The target is a DUF4878 domain-containing protein from Gemmatimonadaceae.

Target sequence: MRGHAWPSRVRGTVAAMAVVVLSACAKQVVSSGTTLPGASPVPSVTTDDPSTFGSATGKGAIEGFLKAVNAQDLQGMSALWGNAKGLARDQFKREELEKRLIVMQCLIQHDKAVFPEDRPRLVTGGRQEFLIELTKQGASARTSITTVQGPGGRWLVEDVDVAKLRDFCR

Starting nanobody, numbered sequentially along the chain: QVQLQESGGGLVQAGGSLRLSCAASGSISSIDMMGWYRQAPGKQREFVAISFGGRIETAGSVKGRFTISRDNAKNTVYLQMNSLEPEDTAVYYCNVMHRLRFYWGQGTQVTVSA

Predicted starting complex, target first:
């Protein structure tokens, strides 16, 4: 049972970490990497809908979330984490959100992630639960990650079973 | 489910010290973070200190005066509060994160008189 008590007033203007990402049109204005100025955008990849959150699939939400974890990209994590009502960053006070994100990043960081099974288990409420094997510094742990569809049918990471991941956060 | 039991609040004169305690019980095989928040009259609840993964973060307004510590064998977090000032008067809430869910204590009153 995942009873998230979600205060609604503090949203993730966590940009306090100075991540200059324009969430309304990710990928189009400025990205911290190779900025495009001269290059035409390759139409084959407008990322999953840069003005929205979440992913088109549950697995995609997990993959994006894990990538953001390892990049220490708290804003990216916050765009993929939530519940059926929407993003956690729109439901927590900014300071609380930041503390949750740094703890999650620490617990879930990894060297390697594998989906031992391609198909998720279907659980109550339309949720998909994926088995994941994470490895860090030679230690492996099997855990599960639960995803759910939020507004607009976008998939979000809802819960990560961190019971076996405590040693990943040192 | 995690249950939290706070203790150690009270009335103290400015410059004094108090030690708050919060014991967690229940299904607590993996408490991920333990910490303290406070809420002064008429203000929003604010961060004081957290401990997770061998790391500690402390709010700038109390850094150097308040120290968080943890006894993992007892699943208990402490807040040692030294050099207390009247503006430290607040209800202090224990906060834990267990399986990525937050749990809050009932709060304990700390009152610092001039």
């Amino acid at each position: 049972m995942r009873g998230h008590a979600w205060p609604s007033r503090v949203r993730g203007t966590v940009a306090a970490m100075a991540v200059v990402v324009l969430s309304a049109c990710a990928k189009q204005v400025v990205s911290s990497g190779t900025t495009l100025p001269g290059a035409s955008p390759v139409p084959s990849v407008t990322t999953d809908d840069p003005s929205t959150f979440g992913s088109a699939t549950g697995k995609g939400a997990i993959e994006g979330f894990l990538k953001a974890v390892n990049a220490q990209d708290l804003q990216g994590m916050s765009a993929l984490w939530g519940n059926a009502k929407g993003l956690a960053r729109d439901q927590f006070k900014r300071e609380e959100l930041e503390k949750r994100l740094i703890v999650m990043q620490c617990l879930i960081q990894h060297d390697k992630a594998v989906f031992p099974e391609d198909r998720p288990r279907l659980v109550t409420g339309g949720r998909q639960e994926f088995l994941i094997e994470l490895t860090k510094q030679g230690a492996s742990a099997r855990t599960s990650i639960t995803t759910v569809q939020g507004p607009g049918g976008r998939w979000l990471v809802e819960d990560v079973d961190v019971a076996k991941l405590r040693d990943f956060c040192r | 489910q995690v249950q939290l039991q706070e203790s150690g609040g009270g009335l103290v004169q400015a410059g004094g010290s108090l030690r708050l305690s919060c014991a967690a019980s229940g299904s607590i095989s993996s408490i991920d973070m333990m910490g303290w928040y406070r809420q002064a009259p008429g203000k929003q609840r604010e961060f004081v200190a957290i401990s997770f993964g061998g790391r500690i973060e402390t709010a700038g307004s109390v850094k150097g005066r308040f120290t968080i510590s943890r006894d993992n064998a007892k699943n208990t977090v402490y807040l040692q509060m030294n050099s207390l000032e009247p503006e430290d008067t607040a209800v202090y809430y224990c906060n834990v994160m267990h399986r990525l869910r937050f749990y809050w204590g009932q709060g304990t009153q700390v009152t610092v008189s001039a």

All complexes described here are models, and the binding outcomes drawn from them are predictions, not measurements.

The first design changes F to Y at position 52, in the binder's CDR2, and outperforms the starting nanobody in silico. The ring still rests on target V103, C106 and C169 but leaves I102. As the pose shifts, binder G54 forms a backbone hydrogen bond with target C169, and binder D32 and R99 reach target V162 and D159, while binder L100 leaves V162. The new hydroxyl has no evident partner, so the gain may come from this reseating. The design becomes the reference, the best so far and the base for further edits.

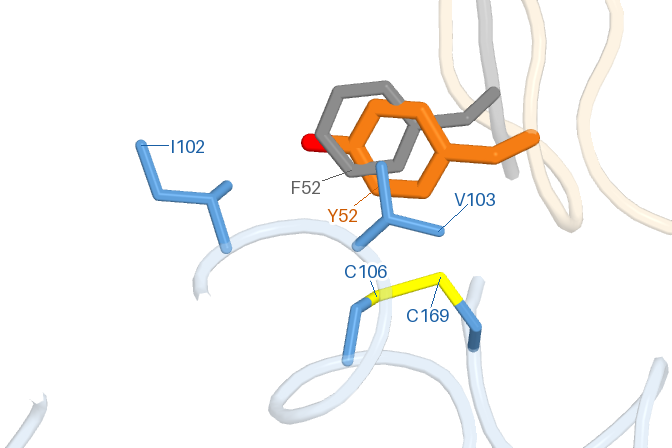
F to Y at position 52 beside target I102, V103, C106 and C169, with the old side chain gray, the new one orange and target residues blue. Only one of the repeated predictions is pictured each time, with dashes for its possible hydrogen bonds; the text follows the consensus of the predictions, so the two can differ.

With D to Y at position 32, in CDR1, predicted affinity decreases. The aspartate touches target V162 and forms a salt bridge with R166. Tyrosine spreads over target V103, L107, R166 and C169, but cannot pair charges, and binder G54 loses its backbone bond. A bulky ring here seems to disturb more than it adds, even though binder L100 gains a hold on target D159.

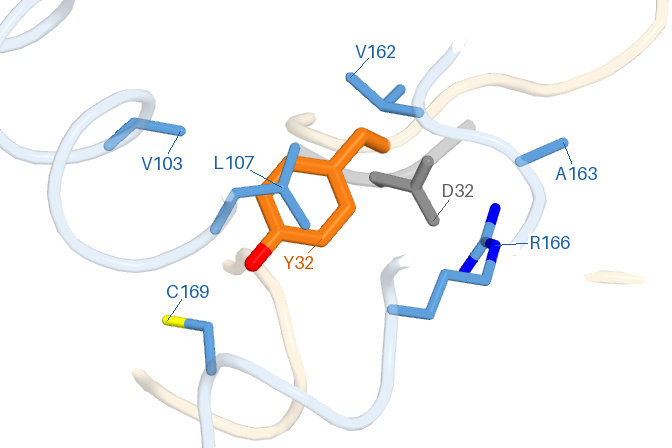
D to Y at position 32, with target V103, L107, V162, A163, R166 and C169.

The next edit, R to T at position 55 in CDR2, underperforms the reference by a wide margin in silico. The arginine lies against target C106 and hydrogen-bonds to the backbone of R170. With threonine, the model finds no reliable way to dock the binder. A short, branched side chain probably cannot span that distance.

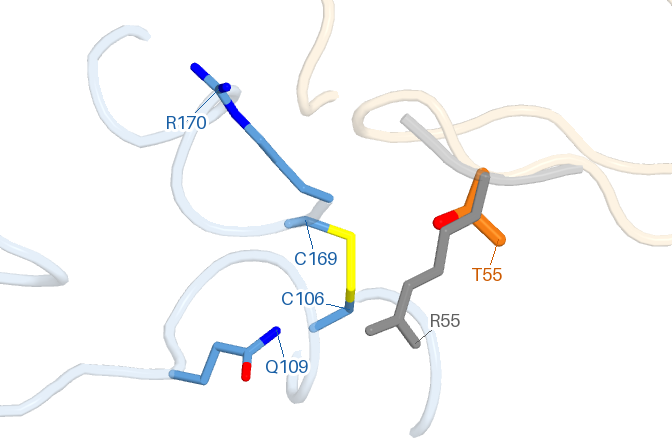
R to T at position 55, overlaid on the reference pose near target C106, Q109, C169 and R170.

Changing R to N at position 55 sharply decreases predicted affinity. Asparagine can donate hydrogen bonds, yet the binder's placement is again uncertain. Together, the two replacements suggest that polarity is not enough: reaching target C106 and R170 seems to take arginine's length, and perhaps its charge.

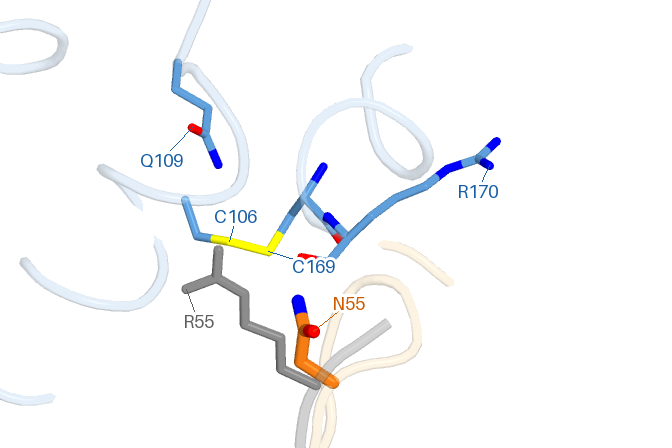
R to N at position 55, overlaid on the reference pose near target C106, Q109, C169 and R170.

In CDR3, the design with L to Y at position 100 falls far behind the reference in silico. Leucine nestles against target M104 and V160, between a helix and a strand. The tyrosine design yields no dependable pose, so its contacts are unknown, but a long, rigid ring may be too large for this site.

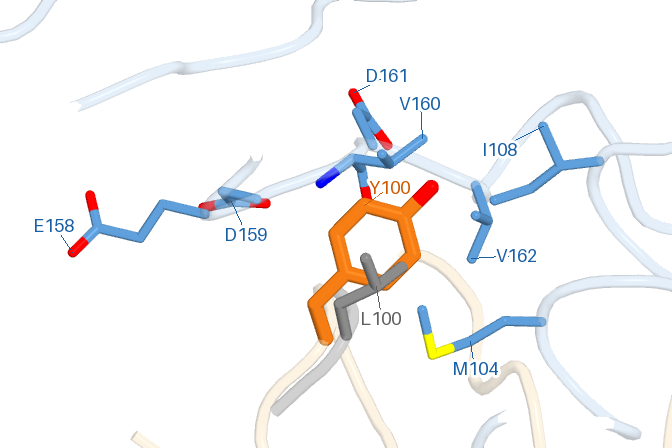
L to Y at position 100, overlaid on the reference pose among target M104, I108 and E158 through V162.

For I to S at position 50, in CDR2, predicted affinity drops steeply. Isoleucine packs against target K99, whereas serine hydrogen-bonds to it. Elsewhere, binder D32 loses its salt bridge to target R166, and binder R55 its bond to target R170. Lysine has a long hydrocarbon stem, and nonpolar support for that stem may steady the interface better than a polar bond does.

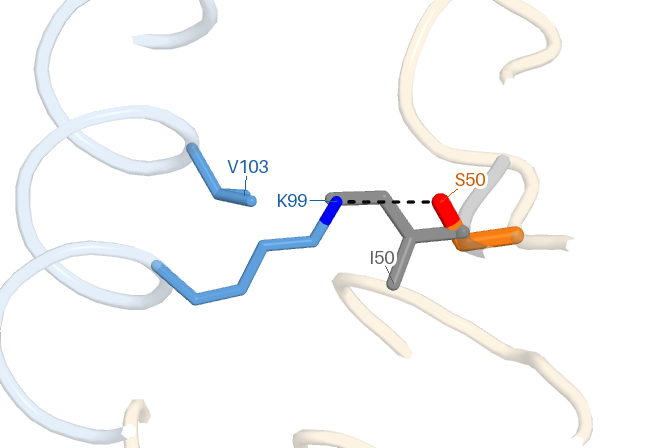
I to S at position 50, with target K99 and V103.

Replacing F with G at position 102, in CDR3, gives a design that underperforms in silico. The phenylalanine covers target W81 and R100, while glycine only grazes R100. Binder M97 picks up contact with that arginine, but the salt bridges from binder D32 to target R166 and from binder R99 to target D161 disappear. Losing the ring plausibly both uncovers surface and loosens the loop.

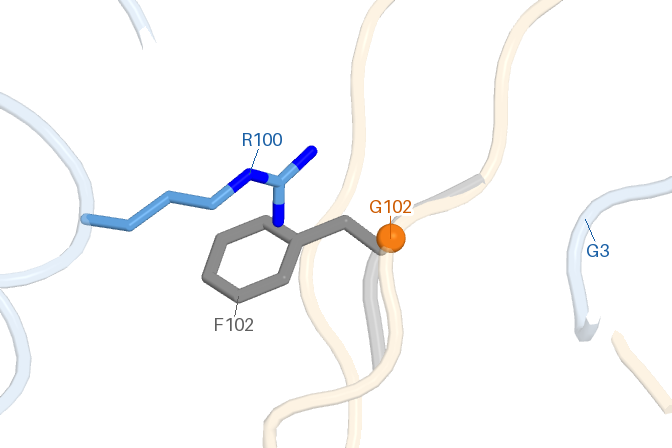
F to G at position 102, with the reference overlaid on the new pose near target G3 and R100.

Predicted affinity decreases with G to A at position 53, in CDR2. Glycine sits at the fringe of target L107, R166 and C169. Alanine presses on C169 and binder S30 gains a hydrogen bond to target R166, but neighboring binder G54 loses its backbone bond. This stretch of the loop may need glycine's small size or backbone freedom.

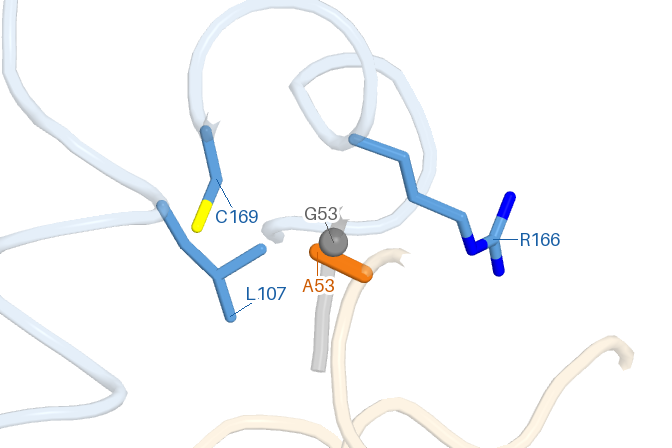
G to A at position 53, with target L107, R166 and C169.

The design with L to I at position 100 outperforms the reference in silico. Isoleucine keeps leucine's contacts with target M104 and V160 and extends them to W81, E158 and D159. The two side chains are the same size, so the gain probably reflects shape, with branching near the backbone fitting the target strand better. The backbone bond of binder G54 is lost here too, which shows that a design can improve without it. This becomes the reference, carrying Y52 and I100.

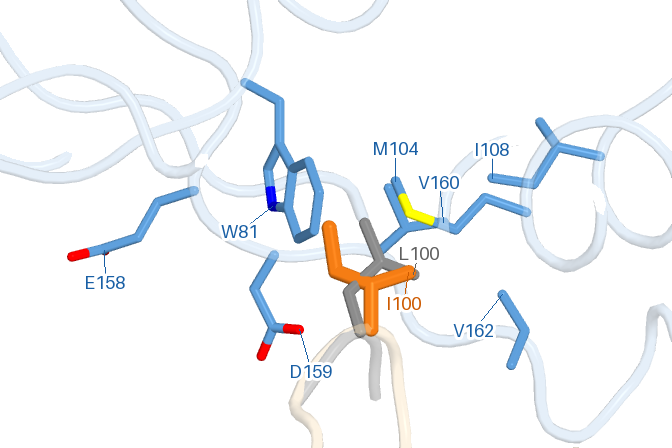
L to I at position 100, among target W81, M104, I108, E158, D159, V160 and V162.

Next door in CDR3, R to L at position 101 brings a large decrease in predicted affinity. Arginine forms a salt bridge with target D159, which leucine merely brushes. The likely cost is a nonpolar group beside an acidic stretch of strand, where it can offer no hydrogen bond.

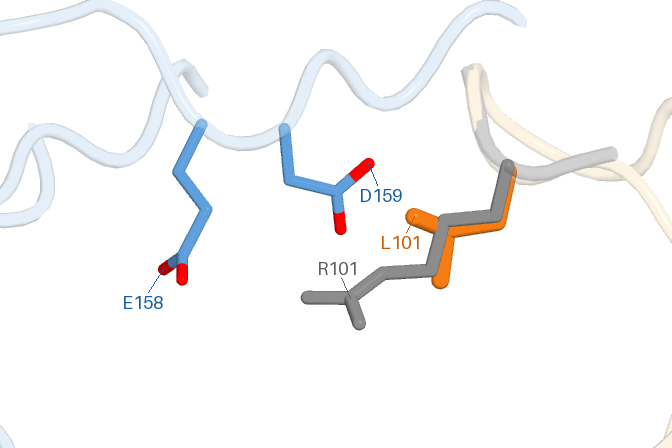
R to L at position 101, with target E158 and D159.

With I to T at position 100, the design underperforms heavily in silico. Threonine still meets target M104 and V160, and it hydrogen-bonds to D159 and the backbone of E158, but it gives up isoleucine's contact with W81. Since both residues branch near the backbone, branching alone is insufficient. Taken with leucine and tyrosine, this points to a site that prefers a medium-sized aliphatic group.

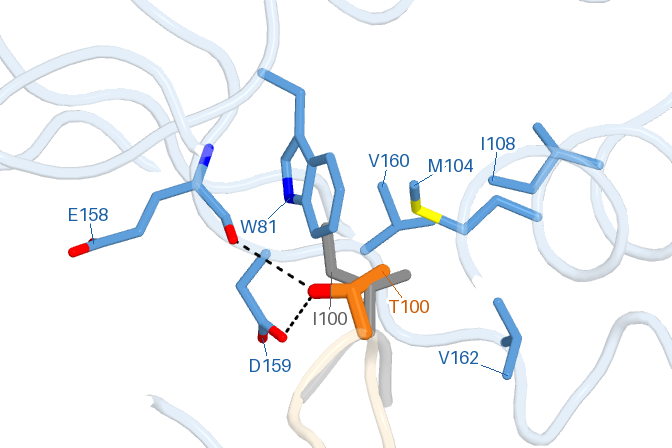
I to T at position 100, among target W81, M104, I108, E158, D159, V160 and V162.

The edit G to N at position 53 lowers predicted affinity. Glycine skims target L107, R166, C169 and R170, whereas asparagine finds no lasting contact and the binder moves. Framework residues Y37 and F47 gain contacts with target E96, and Y37 also with F92. Meanwhile, binder D32, M33 and R45 lose their respective holds on target V162, V103 and E96. As with alanine, a side chain here appears to interfere with how CDR2 sits.

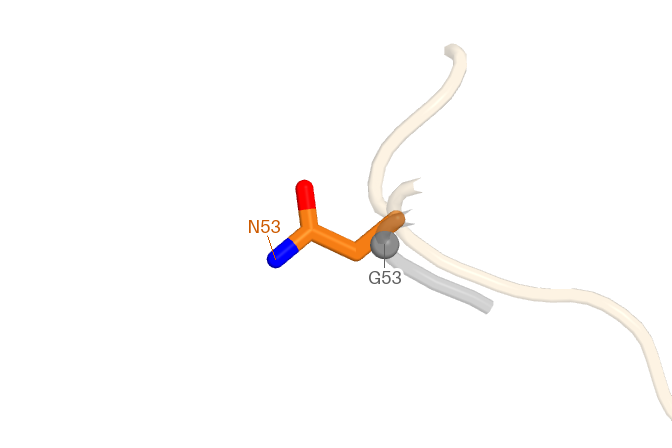
G to N at position 53, with the reference overlaid on the new pose and no target residue close enough to draw.

In CDR1, S to P at position 30 leaves predicted affinity about the same. Serine hydrogen-bonds to target R166, and proline keeps only a faint contact with it. That bond apparently contributes little, perhaps because water competes for it. The reference keeps serine.

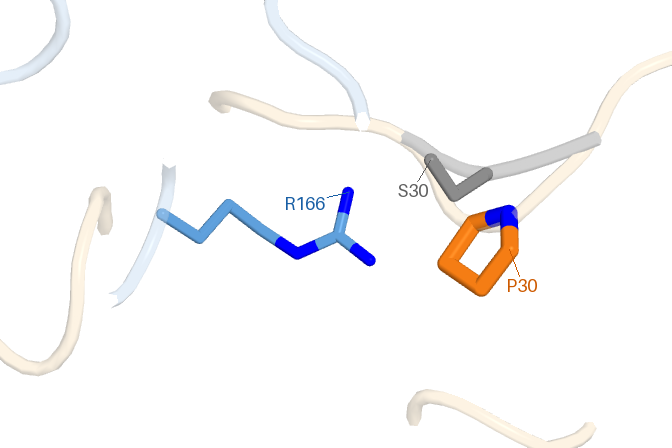
S to P at position 30, with the reference overlaid on the new pose near target R166.

Changing R to Q at position 101 increases predicted affinity. The salt bridge with target D159 gives way to hydrogen bonds with D159 and the backbone of E158. Read alongside the leucine result, this suggests that the position needs a well-placed polar group and can do without a positive charge. Q101 joins Y52 and I100 in the new reference.

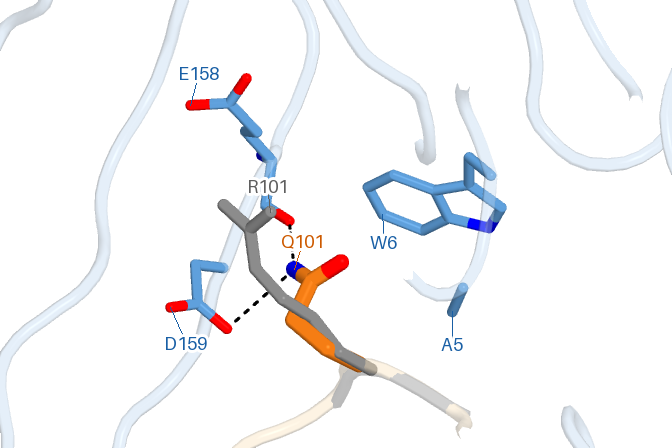
R to Q at position 101, with target A5, W6, E158 and D159.

The design with D to S at position 32 performs on a par with the reference in silico. In this reference, the aspartate rests on target V162 without its earlier salt bridge. Serine only skims target L107 and V162, while binder G54 regains its backbone bond to target C169. Charge seems dispensable here, which makes bulk the likelier trouble with tyrosine. The reference keeps aspartate.

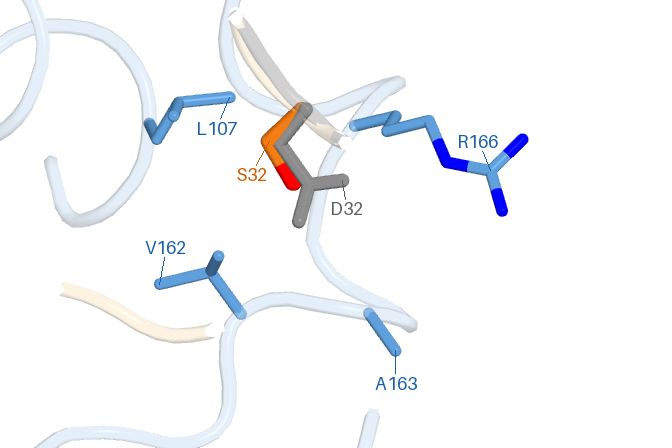
D to S at position 32, with target L107, V162, A163 and R166.

The best design overall combines F to Y at position 52, L to I at position 100 and R to Q at position 101. It far outperforms the starting nanobody in silico, and its interface is modeled with confidence.

Final sequence: QVQLQESGGGLVQAGGSLRLSCAASGSISSIDMMGWYRQAPGKQREFVAISYGGRIETAGSVKGRFTISRDNAKNTVYLQMNSLEPEDTAVYYCNVMHRIQFYWGQGTQVTVSA

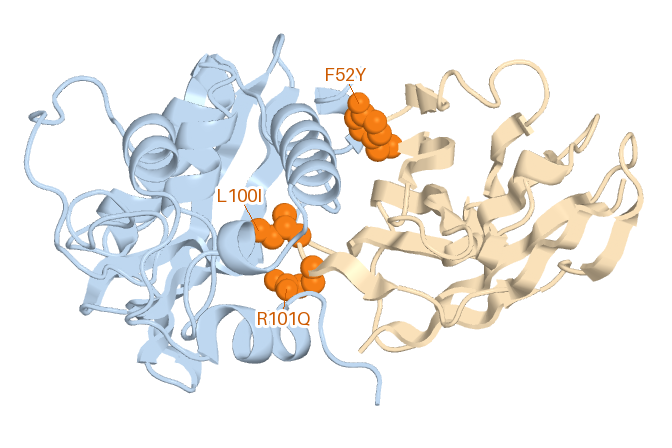
The whole final complex, with the target pale blue, the binder pale orange and the side chains that differ from the start as orange spheres.

The predictions favor a binder that covers the target helix from E96 to L107 and grips the strand from E158 to V160. In CDR3, they favor a medium-sized aliphatic residue at position 100, best isoleucine, against target W81, M104 and V160. Position 101 does best with a hydrogen-bonding group such as glutamine facing the acidic strand, and position 102 with a ring over target W81, R100 and M104. In CDR2, they favor nonpolar bulk at 50 against target K99, tyrosine at 52 over target V103, C106 and C169, glycine at 53, and arginine at 55 reaching the backbone of target R170.

The final model also pairs binder R45 with target E96, binder E57 with target K99, and binder R99 with target D159 and D161, while binder M33 and M97 rest on target V103. None of these binder positions is tested by an edit. Positions 30 and 32 tolerate the small replacements tried. The predictions argue against bulk at 32, side chains at 53, short residues at 50, 55 or 102, a large ring or small polar group at 100, and a nonpolar residue at 101.